The binder covers a surface of the Bacillota LexA repressor where hydrophobic side chains from strands, loops and a short helix lie among charged and polar groups. All structures and binding outcomes here are computed predictions; none comes from an experiment.

Target sequence: MQQLSPREADILEVIRTSIDAGVVPSVREICARLGIKSTSTVHRYLTSLQEKGYILREDNLNRSIRLPHSEVTRVPVVGTVAAGQPILAEEVIEDYLPVALHGDAKELFALRVRGDSMINVGIFDGDLIVARRCETARNGEIVVALVDDEATVKRFYKENGGYRLQPENDAMEPIYTDHVVVLGRVAALYREF

Starting antibody Fv: VH: EVQLVQSGAEVKKPGASVKVSCKASGYTFTSYVIHWVRQAPGQGLEWIGGIILELNLKYYRRKFQGRVTMTADTSTSTVYMELSSLRSEDTAVYYCARSAIFEGLSSLVFGYWGQGTLVTVSS VL: DVQVTQSPSSLSASVGDRVTITCRSSQSVYESNGKYFSSWYLHKPGKAPQLLIYDASTRASGVPDRFSGSGSGTDFTLTISSLQPEDFATYYCLQFIKKLWTFGQGTKVEIK

This is the structural model for those sequences.
């Protein structure tokens, strides 16, 4: 695959996340999500992404962005993750989850949620979350992060010279830290009954 | 003010599909759960499933698994519920409801409701 | 499967009467930090359901003081302290149990 600039990668991720949720994003929505003020800038990046083969779209059709076909992939379900251990080391993989998300399965991992810190967004204890590996996040994104050598799911905020990891549970306090280890951004939720 | 406005009544034959829309306004569309609930004639309320746009989660009660699909369009702030392979027992009023995370509350109650959409399935 | 049963299924009462409706489930309702995910709804024909009580006992905004809720675990109660003409309706409890939302079968309250 041709290499992407940081901005191209950001735009592709917005597109991929939106389409996986059943929504074809508009240029204005991409601008809003990424804090880009100019729609012409986004149009240039979309043209570049299309030329590189990462997206498909129809000229003169609104909301026509599509991804190349996706296949069901087996995403590793990881167990306990410790600081300094690679997230996809075979020692931490407990199972595999079939997932139909766009992108390389090497970017994805799943984690079983423990506790109720995210119940206001509908994430409950025992759910499986699927995340894309990353070391950074934007304000308001839901991330998998290490806190006290345990993986946790929180909203990520960079503010006041540090970081705030926000629970989505009114009875729980945020975690404030000068250093955060982000393992991935949450892309999907799977629930067994 | 939060509002959920649903599409109009539908008449369908057995085996067909129906797609009901729920247009939302007055809040940040992607930040809340939308639930679907139905009431068949002479019956009580029945939860069908929910959609969490931010997390790409659509989860359904088992009896609807495989027949129901929930989607959304953020440009129009509209959620859709599609029910396929319709049967006469699917005749019901279908409601969308938003979870009411009252600012600062932890409860996931069904605080805001659409007006309902009658779907009639008849031979 | 989880079962949620309301009692009674119907009742007749006069304006001013105290009405008590119970909701019992086969398994405990989800609880986080002392709050049970149990709620009560009023439903009239041709109208959308209306939230009355959430977190087992908290009155929703704009709901008159005559409505109150209580309970824990598997047993929950809605009380109408002095029934008014506008209160004849069908009442539903809604419980979150094993990650699913389950309504009770409903209680129809009719005014004599």
């Amino acid at each position: 695959m041709q290499q992407l600039s940081p901005r191209e990668a950001d735009i592709l991720e917005v597109i991929r996340t939106s389409i996986d949720a059943g929504v074809v994003p508009s240029v204005r929505e991409i601008c809003a999500r990424l804090g880009i003020k100019s729609t012409s800038t986004v149009h240039r990046y979309l043209t570049s992404l299309q030329e590189k083969g990462y997206i498909l779209r129809e000229d003169n059709l609104n909301r026509s962005i599509r991804l190349p076909h996706s296949e069901v992939t087996r995403v590793p379900v990881v167990g306990t993750v410790a600081a300094g251990q690679p997230i996809l080391a075979e020692e931490v993989i407990e199972d595999y989850l079939p997932v139909a998300l766009h992108g390389d399965a090497k970017e994805l991992f799943a984690l079983r949620v423990r506790g109720d810190s995210m119940i206001n967004v509908g994430i409950f204890d025992g759910d499986l979350i699927v995340a894309r590996r990353c070391e950074t996040a934007r304000n308001g994104e839901i991330v998998v992060a290490l806190v006290d050598d345990e993986a946790t799911v929180k909203r990520f905020y960079k503010e006041n010279g540090g970081y705030r990891l926000q629970p989505e549970n009114d009875a729980m306090e945020p975690i404030y830290t000068d250093h955060v280890v982000v393992l991935g951004r949450v892309a999907a939720l799977y629930r067994e009954f | 003010e939060v509002q959920l406005v649903q599409s109009g009544a539908e008449v369908k034959k057995p085996g067909a599909s129906v797609k009901v829309s729920c247009k939302a306004s007055g809040y940040t569309f992607t930040s809340y759960v939308i639930h679907w609930v139905r009431q068949a004639p002479g019956q009580g309320l029945e939860w069908i499933g929910g959609i969490i746009l931010e997390l790409n989660l659509k989860y359904y009660r088992r009896k609807f698994q495989g027949r129901v699909t929930m989607t959304a369009d953020t440009s129009t702030s509209t959620v859709y519920m599609e029910l396929s392979s319709l049967r006469s027992e699917d005749t019901a009023v279908y409601y969308c409801a938003r979870s009411a995370i009252f600012e600062g509350l932890s409860s996931l109650v069904f605080g805001y409701w659409g007006q309902g959409t009658l779907v009639t399935v008849s031979s | 499967d989880v079962q949620v049963t309301q009692s009674p299924s119907s009742l007749s009462a006069s304006v001013g009467d105290r009405v008590t409706i119970t909701c019992r489930s086969s398994q405990s309702v989800y609880e986080s930090n002392g709050k049970y995910f149990s709620s009560w709804y009023l439903h009239k024909p041709g109208k959308a359901p209306q939230l009355l009580i959430y977190d087992a006992s908290t009155r929703a905004s704009g709901v008159p003081d005559r409505f109150s809720g209580s309970g824990s675990g598997t047993d929950f109660t809605l009380t109408i302290s002095s029934l008014q003409p506008e209160d004849f309706a069908t009442y539903y409890c809604l419980q979150f149990i094993k990650k699913l939302w389950t309504f009770g079968q409903g209680t129809k309250v009719e005014i004599k």

Numbering is sequential along each chain. Binder residues are marked heavy or light, and all others belong to the target. Initially, heavy Glu54 forms a salt bridge with Arg155, light Lys99 forms one with Asp127, and both chains pack against Phe124. The starting design is the first lead.

## Heavy L57S and L105S

Where do heavy L57S and L105S belong: stronger binder, weaker binder, or no change? Stronger, by prediction, and this variant becomes the current lead. Heavy Leu57 rests against Leu189, whereas serine hydrogen-bonds to its backbone, and heavy Tyr59 takes up packing there. Heavy position 105 loses its backbone hydrogen bond to Asp170. Satisfying the target's strand backbone may help, but neither mutation is tested alone.

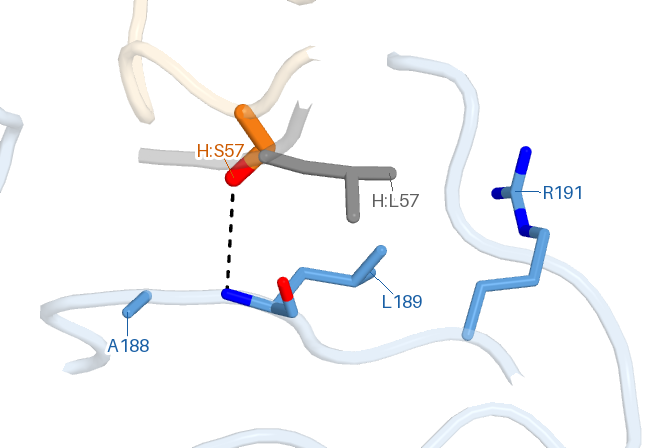
Heavy L57S near Ala188, Leu189 and Arg191, with the old side chain gray, the new one orange and target residues blue. In every panel, a dashed line is a polar contact in that particular model; the text counts only contacts that most of the models share.

## Heavy E54I and light Y30E

What would you expect heavy E54I and light Y30E to do to binding? Weaken it greatly, according to the prediction, which finds no reliable pose. Isoleucine cannot keep the salt bridge to Arg155. Light Tyr30 packs against Phe124 and hydrogen-bonds to Asp116, which a glutamate might repel.

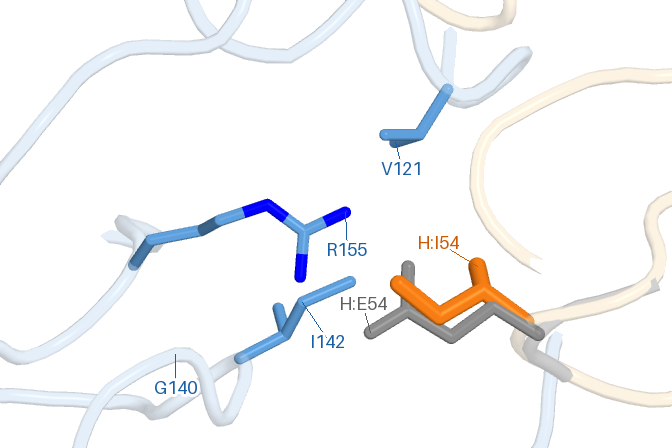
Heavy E54I laid onto the earlier pose, near Ile142 and Arg155.

## Heavy S106F and light S32H

Are heavy S106F and light S32H likely to make the binder stickier? No, it is predicted to be far less sticky, and its placement is uncertain. Heavy Ser106 only grazes Ile119, while light Ser32 hydrogen-bonds to Asp116. Either new ring may crowd a site that accommodates serine.

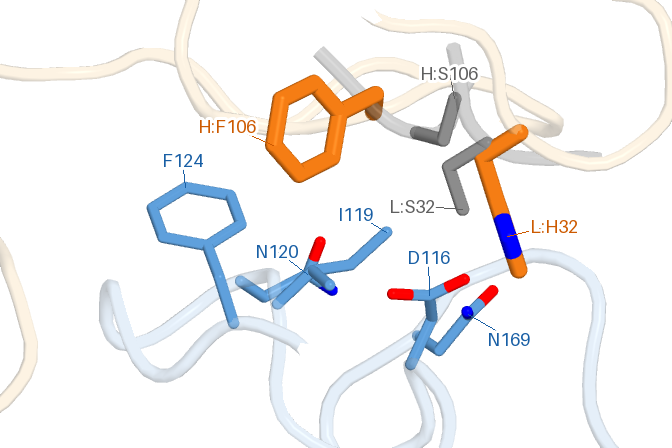
Light S32H and heavy S106F, with Asp116, Ile119 and Phe124.

## Heavy S57T and light F96Y

How do heavy S57T and light F96Y affect the thermodynamic favourability of binding? It falls sharply in the model, leaving no dependable pose. Threonine's extra methyl might disturb the hydrogen bond to the Leu189 backbone, or tyrosine's hydroxyl might sit poorly against Phe124. The contacts cannot settle why such small changes cost so much.

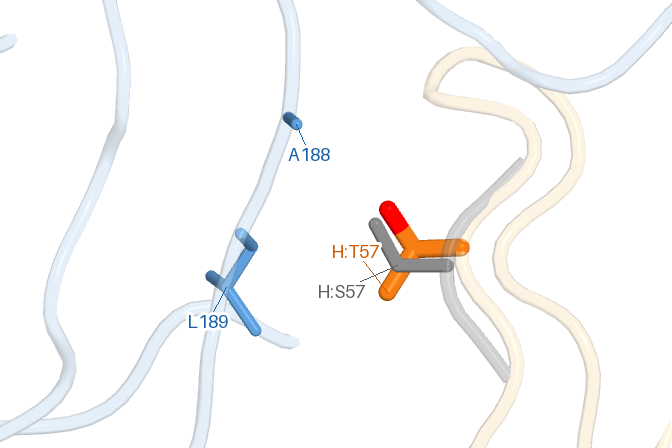
Heavy S57T laid onto the earlier pose, beside Ala188 and Leu189.

## Heavy E54V and S105G

Do heavy E54V and S105G make this a weaker binder? Yes, it is predicted to be far weaker, with no trustworthy bound arrangement. Valine removes the charge that pairs with Arg155, a plausible cause. Heavy Ser105 hardly reaches Asp170, though glycine could also loosen its loop.

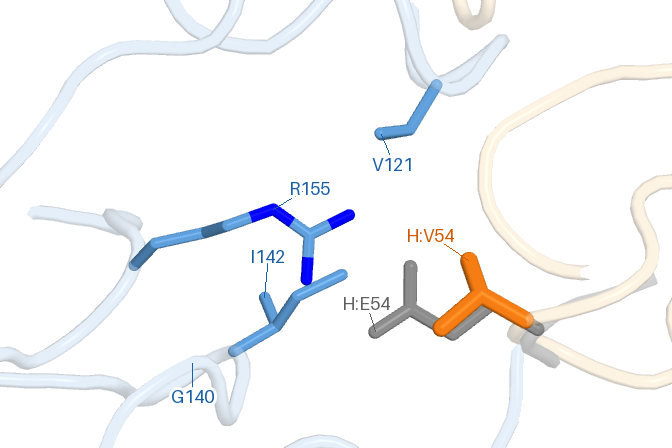
Heavy E54V laid onto the earlier pose, near Ile142 and Arg155.

## Heavy L55I and L108V

If the current lead acquires heavy L55I and L108V, which way does binding move? Predicted binding stays about flat, so the lead stands. Heavy position 55 keeps Val186 and trades Ile123 for Leu189. Heavy Leu108 packs against Ile119 and Asn120, while the shorter valine just brushes Ile119. Both sites stay aliphatic, which may explain the tolerance.

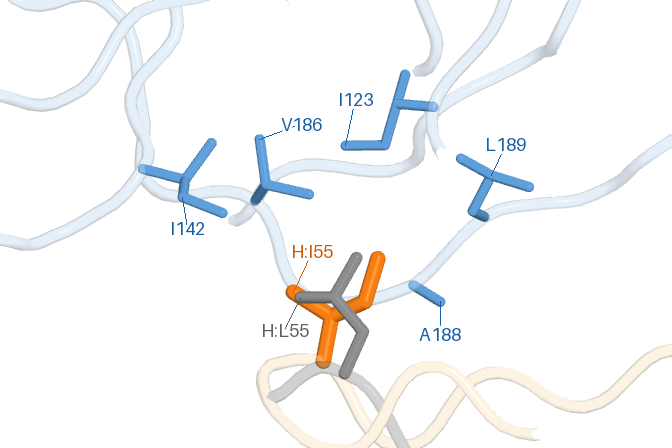
Heavy L55I among Ile123, Val186 and Leu189.

## Heavy L108P and light L100P

Which bin fits heavy L108P with light L100P: stronger, weaker, or unchanged? Far weaker, as computed, and no convincing pose emerges. In the lead, heavy Leu108 covers Ile119 and Asn120, and light Leu100 covers Phe193. Proline has less reach and restricts the backbone, so it may distort either loop.

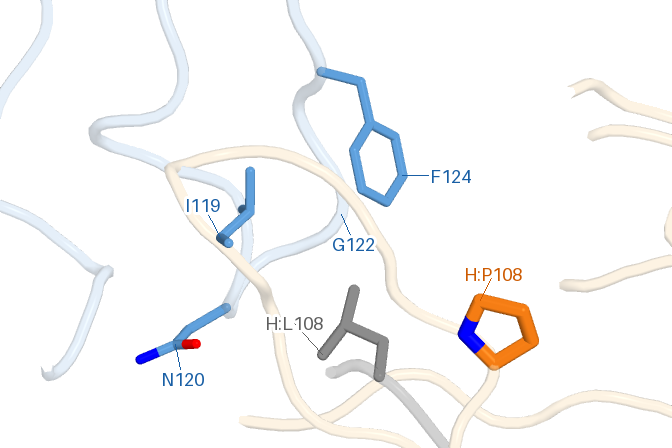
Heavy L108P laid onto the earlier pose, near Ile119, Asn120 and Phe124.

## Heavy E54D and light F96L

What, if anything, should heavy E54D and light F96L do to binding strength? They are predicted to raise it, and both carry forward. Aspartate keeps the Arg155 salt bridge and Ile142 packing, and leucine still meets Phe124.

The pose shifts, perhaps because both side chains are smaller. Heavy Ser31 gains hydrogen bonds to Glu168 and the Val121 backbone, and heavy Tyr32 settles against Asn120. These gains may outweigh the loss of other Asn120 packing and of heavy Ser57's bond to Leu189.

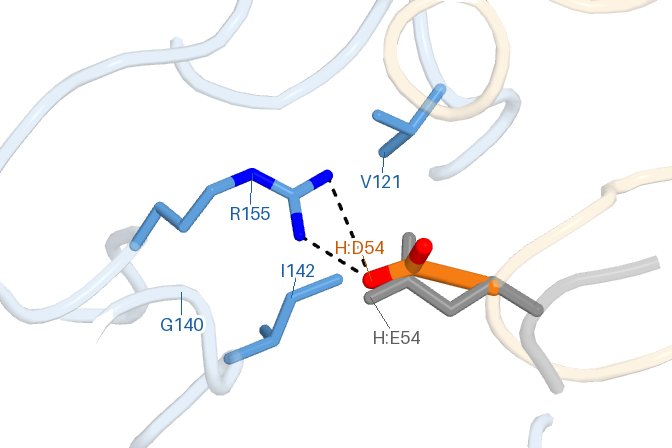
Heavy E54D beside Val121, Ile142 and Arg155.

## Heavy I101K and light K98W

Is the binder likely to be stickier with heavy I101K and light K98W? No, it is modelled as far less sticky. Heavy Ile101 packs against Ile119 and Asn169 and makes a backbone hydrogen bond to Asn120. Lysine offers only a hydrogen bond to Asn169, probably a poor exchange. Light position 98 skims Phe193 with either residue.

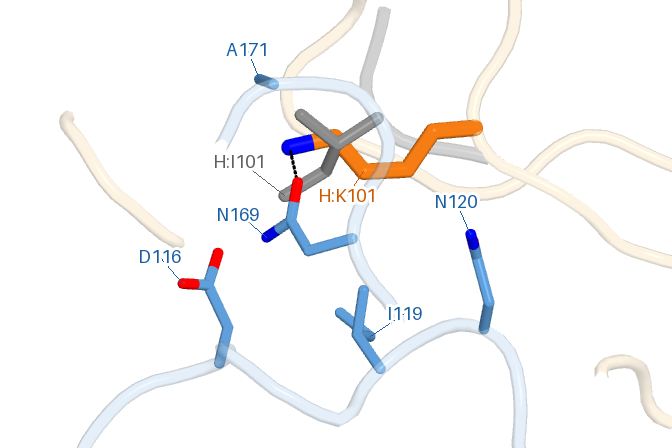
Heavy I101K near Ile119, Asn120 and Asn169.

## Heavy A100F and light L96W

What happens to the favourability of binding with heavy A100F and light L96W? Computed favourability goes down. Heavy position 100 still scarcely meets Asn120, and light position 96 still contacts Phe124. The added bulk may displace other residues: heavy Tyr59 loses its packing against Leu189 and Arg191, and heavy Ser31 its bond to Glu168.

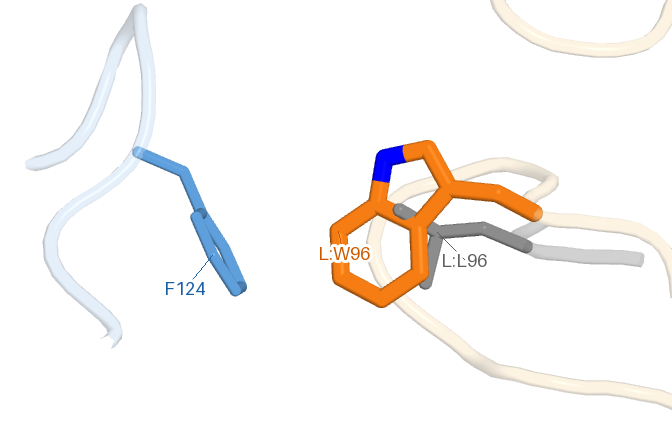
Light L96W beside Phe124.

## Heavy D54T and I101Y

Do heavy D54T and I101Y weaken the binder? Yes, predicted binding is weaker. Tyrosine preserves isoleucine's contacts with Ile119, Asn120 and Asn169. Threonine packs against Val121 and Ile142 but reduces the Arg155 salt bridge to a hydrogen bond, making lost charge pairing a likely contributor.

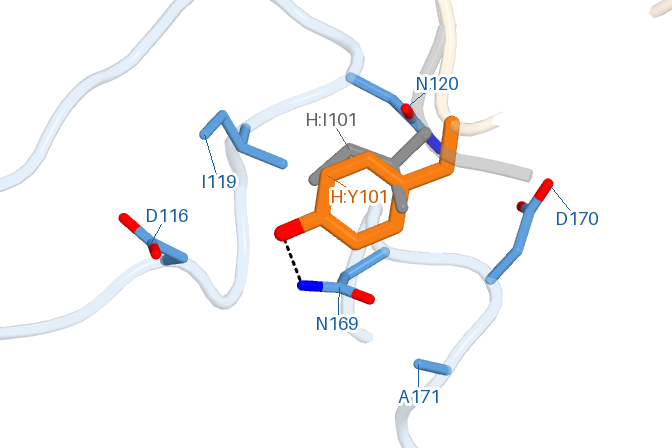
Heavy I101Y near Ile119, Asn120 and Asn169, with the old binder laid onto the new pose.

## Heavy I101R and light L100W

Suppose the current lead takes on heavy I101R and light L100W: where does binding go? Steeply downward, in the prediction. Arginine gives up isoleucine's packing and backbone hydrogen bond, and only grazes Asn120 and Asp170. Tryptophan retains contact with Phe193, but the pose shifts and heavy Tyr59 leaves Leu189. Either larger side chain may fit poorly.

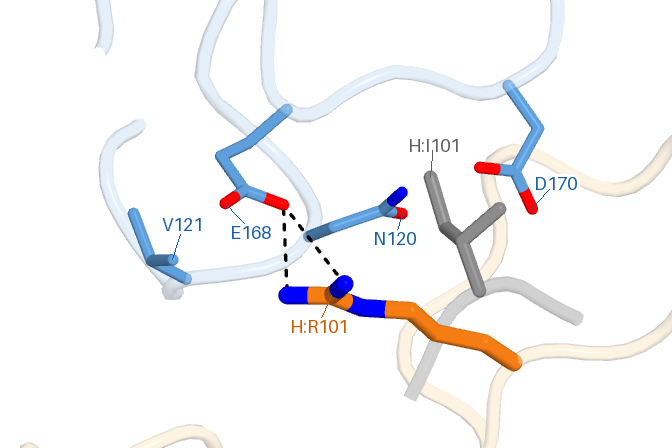
Heavy I101R near Asn120 and Asp170, with the old binder laid onto the new pose.

## Heavy D54E and I101N

How would you sort heavy D54E with I101N: stronger, weaker, or no change? Predicted binding is stronger, and this variant becomes the current lead. Asparagine gives up packing against Ile119 and Asn169 but keeps the backbone bond to Asn120, adding hydrogen bonds to Asn120 and the Asp170 backbone. Its compact amide seems suited to this polar patch. The restored glutamate holds Arg155 and Ile142 and also reaches Val121, so both mutations may contribute.

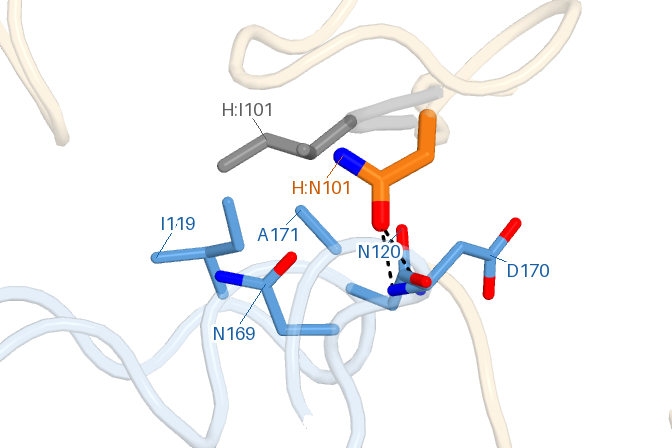
Heavy I101N among Asn120, Asn169 and Asp170.

## Heavy S31D and light L100S

What effect would you expect from heavy S31D and light L100S? Modelled binding weakens, and the lead is retained. Heavy Ser31 shares a backbone-to-backbone hydrogen bond with Val121, whereas aspartate makes no lasting contact, possibly because Glu168 repels it. Light Ser100 still touches Phe193 but offers less hydrophobic surface than leucine.

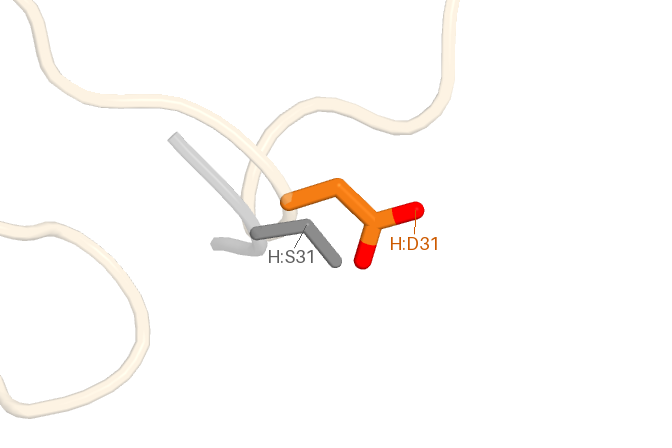
Heavy S31D, with the old binder laid onto the new pose and no target residue close enough to draw.

## What the predictions favor

The best variant overall carries heavy L57S, I101N and L105S with light F96L, and is predicted to bind far better than the start.

Its sequence: VH: EVQLVQSGAEVKKPGASVKVSCKASGYTFTSYVIHWVRQAPGQGLEWIGGIILELNSKYYRRKFQGRVTMTADTSTSTVYMELSSLRSEDTAVYYCARSANFEGSSSLVFGYWGQGTLVTVSS VL: DVQVTQSPSSLSASVGDRVTITCRSSQSVYESNGKYFSSWYLHKPGKAPQLLIYDASTRASGVPDRFSGSGSGTDFTLTISSLQPEDFATYYCLQLIKKLWTFGQGTKVEIK

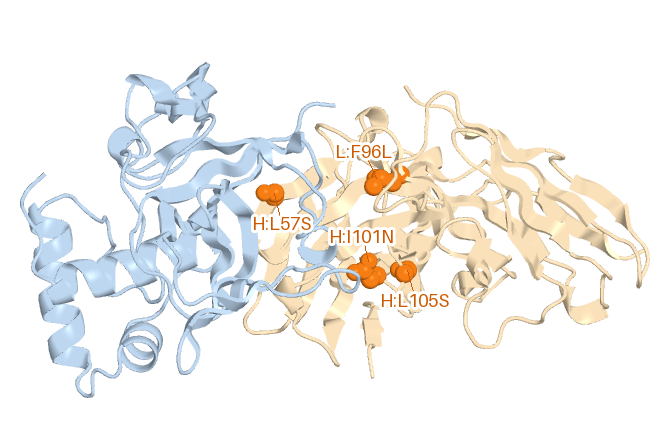
The final complex, with the target pale blue, the binder pale orange and side chains that differ from the start as orange spheres.

The predictions favor moderately sized hydrophobic side chains over the target's nonpolar patches: heavy Leu55 on Ile123, Val186 and Leu189, heavy Leu108 and light Leu96 around Phe124, and light Leu100 on Phe193. Heavy Tyr59 adds aromatic packing and bonds to the Leu189 backbone.

Around these, they favor an acid at heavy 54 for Arg155, a small neutral amide at heavy 101 for Asn120 and Asp170, and serine at heavy 31 beside Val121. Light Tyr30 and Ser32 supply hydrogen bonds to Asp116, and light Lys99 pairs with Asp127.

Because mutations come in pairs, individual warnings remain inferences. The predictions argue against removing the acid at heavy 54, placing long cations at heavy 101, putting proline in contacting loops, and adding bulky rings where small side chains or leucine already fit.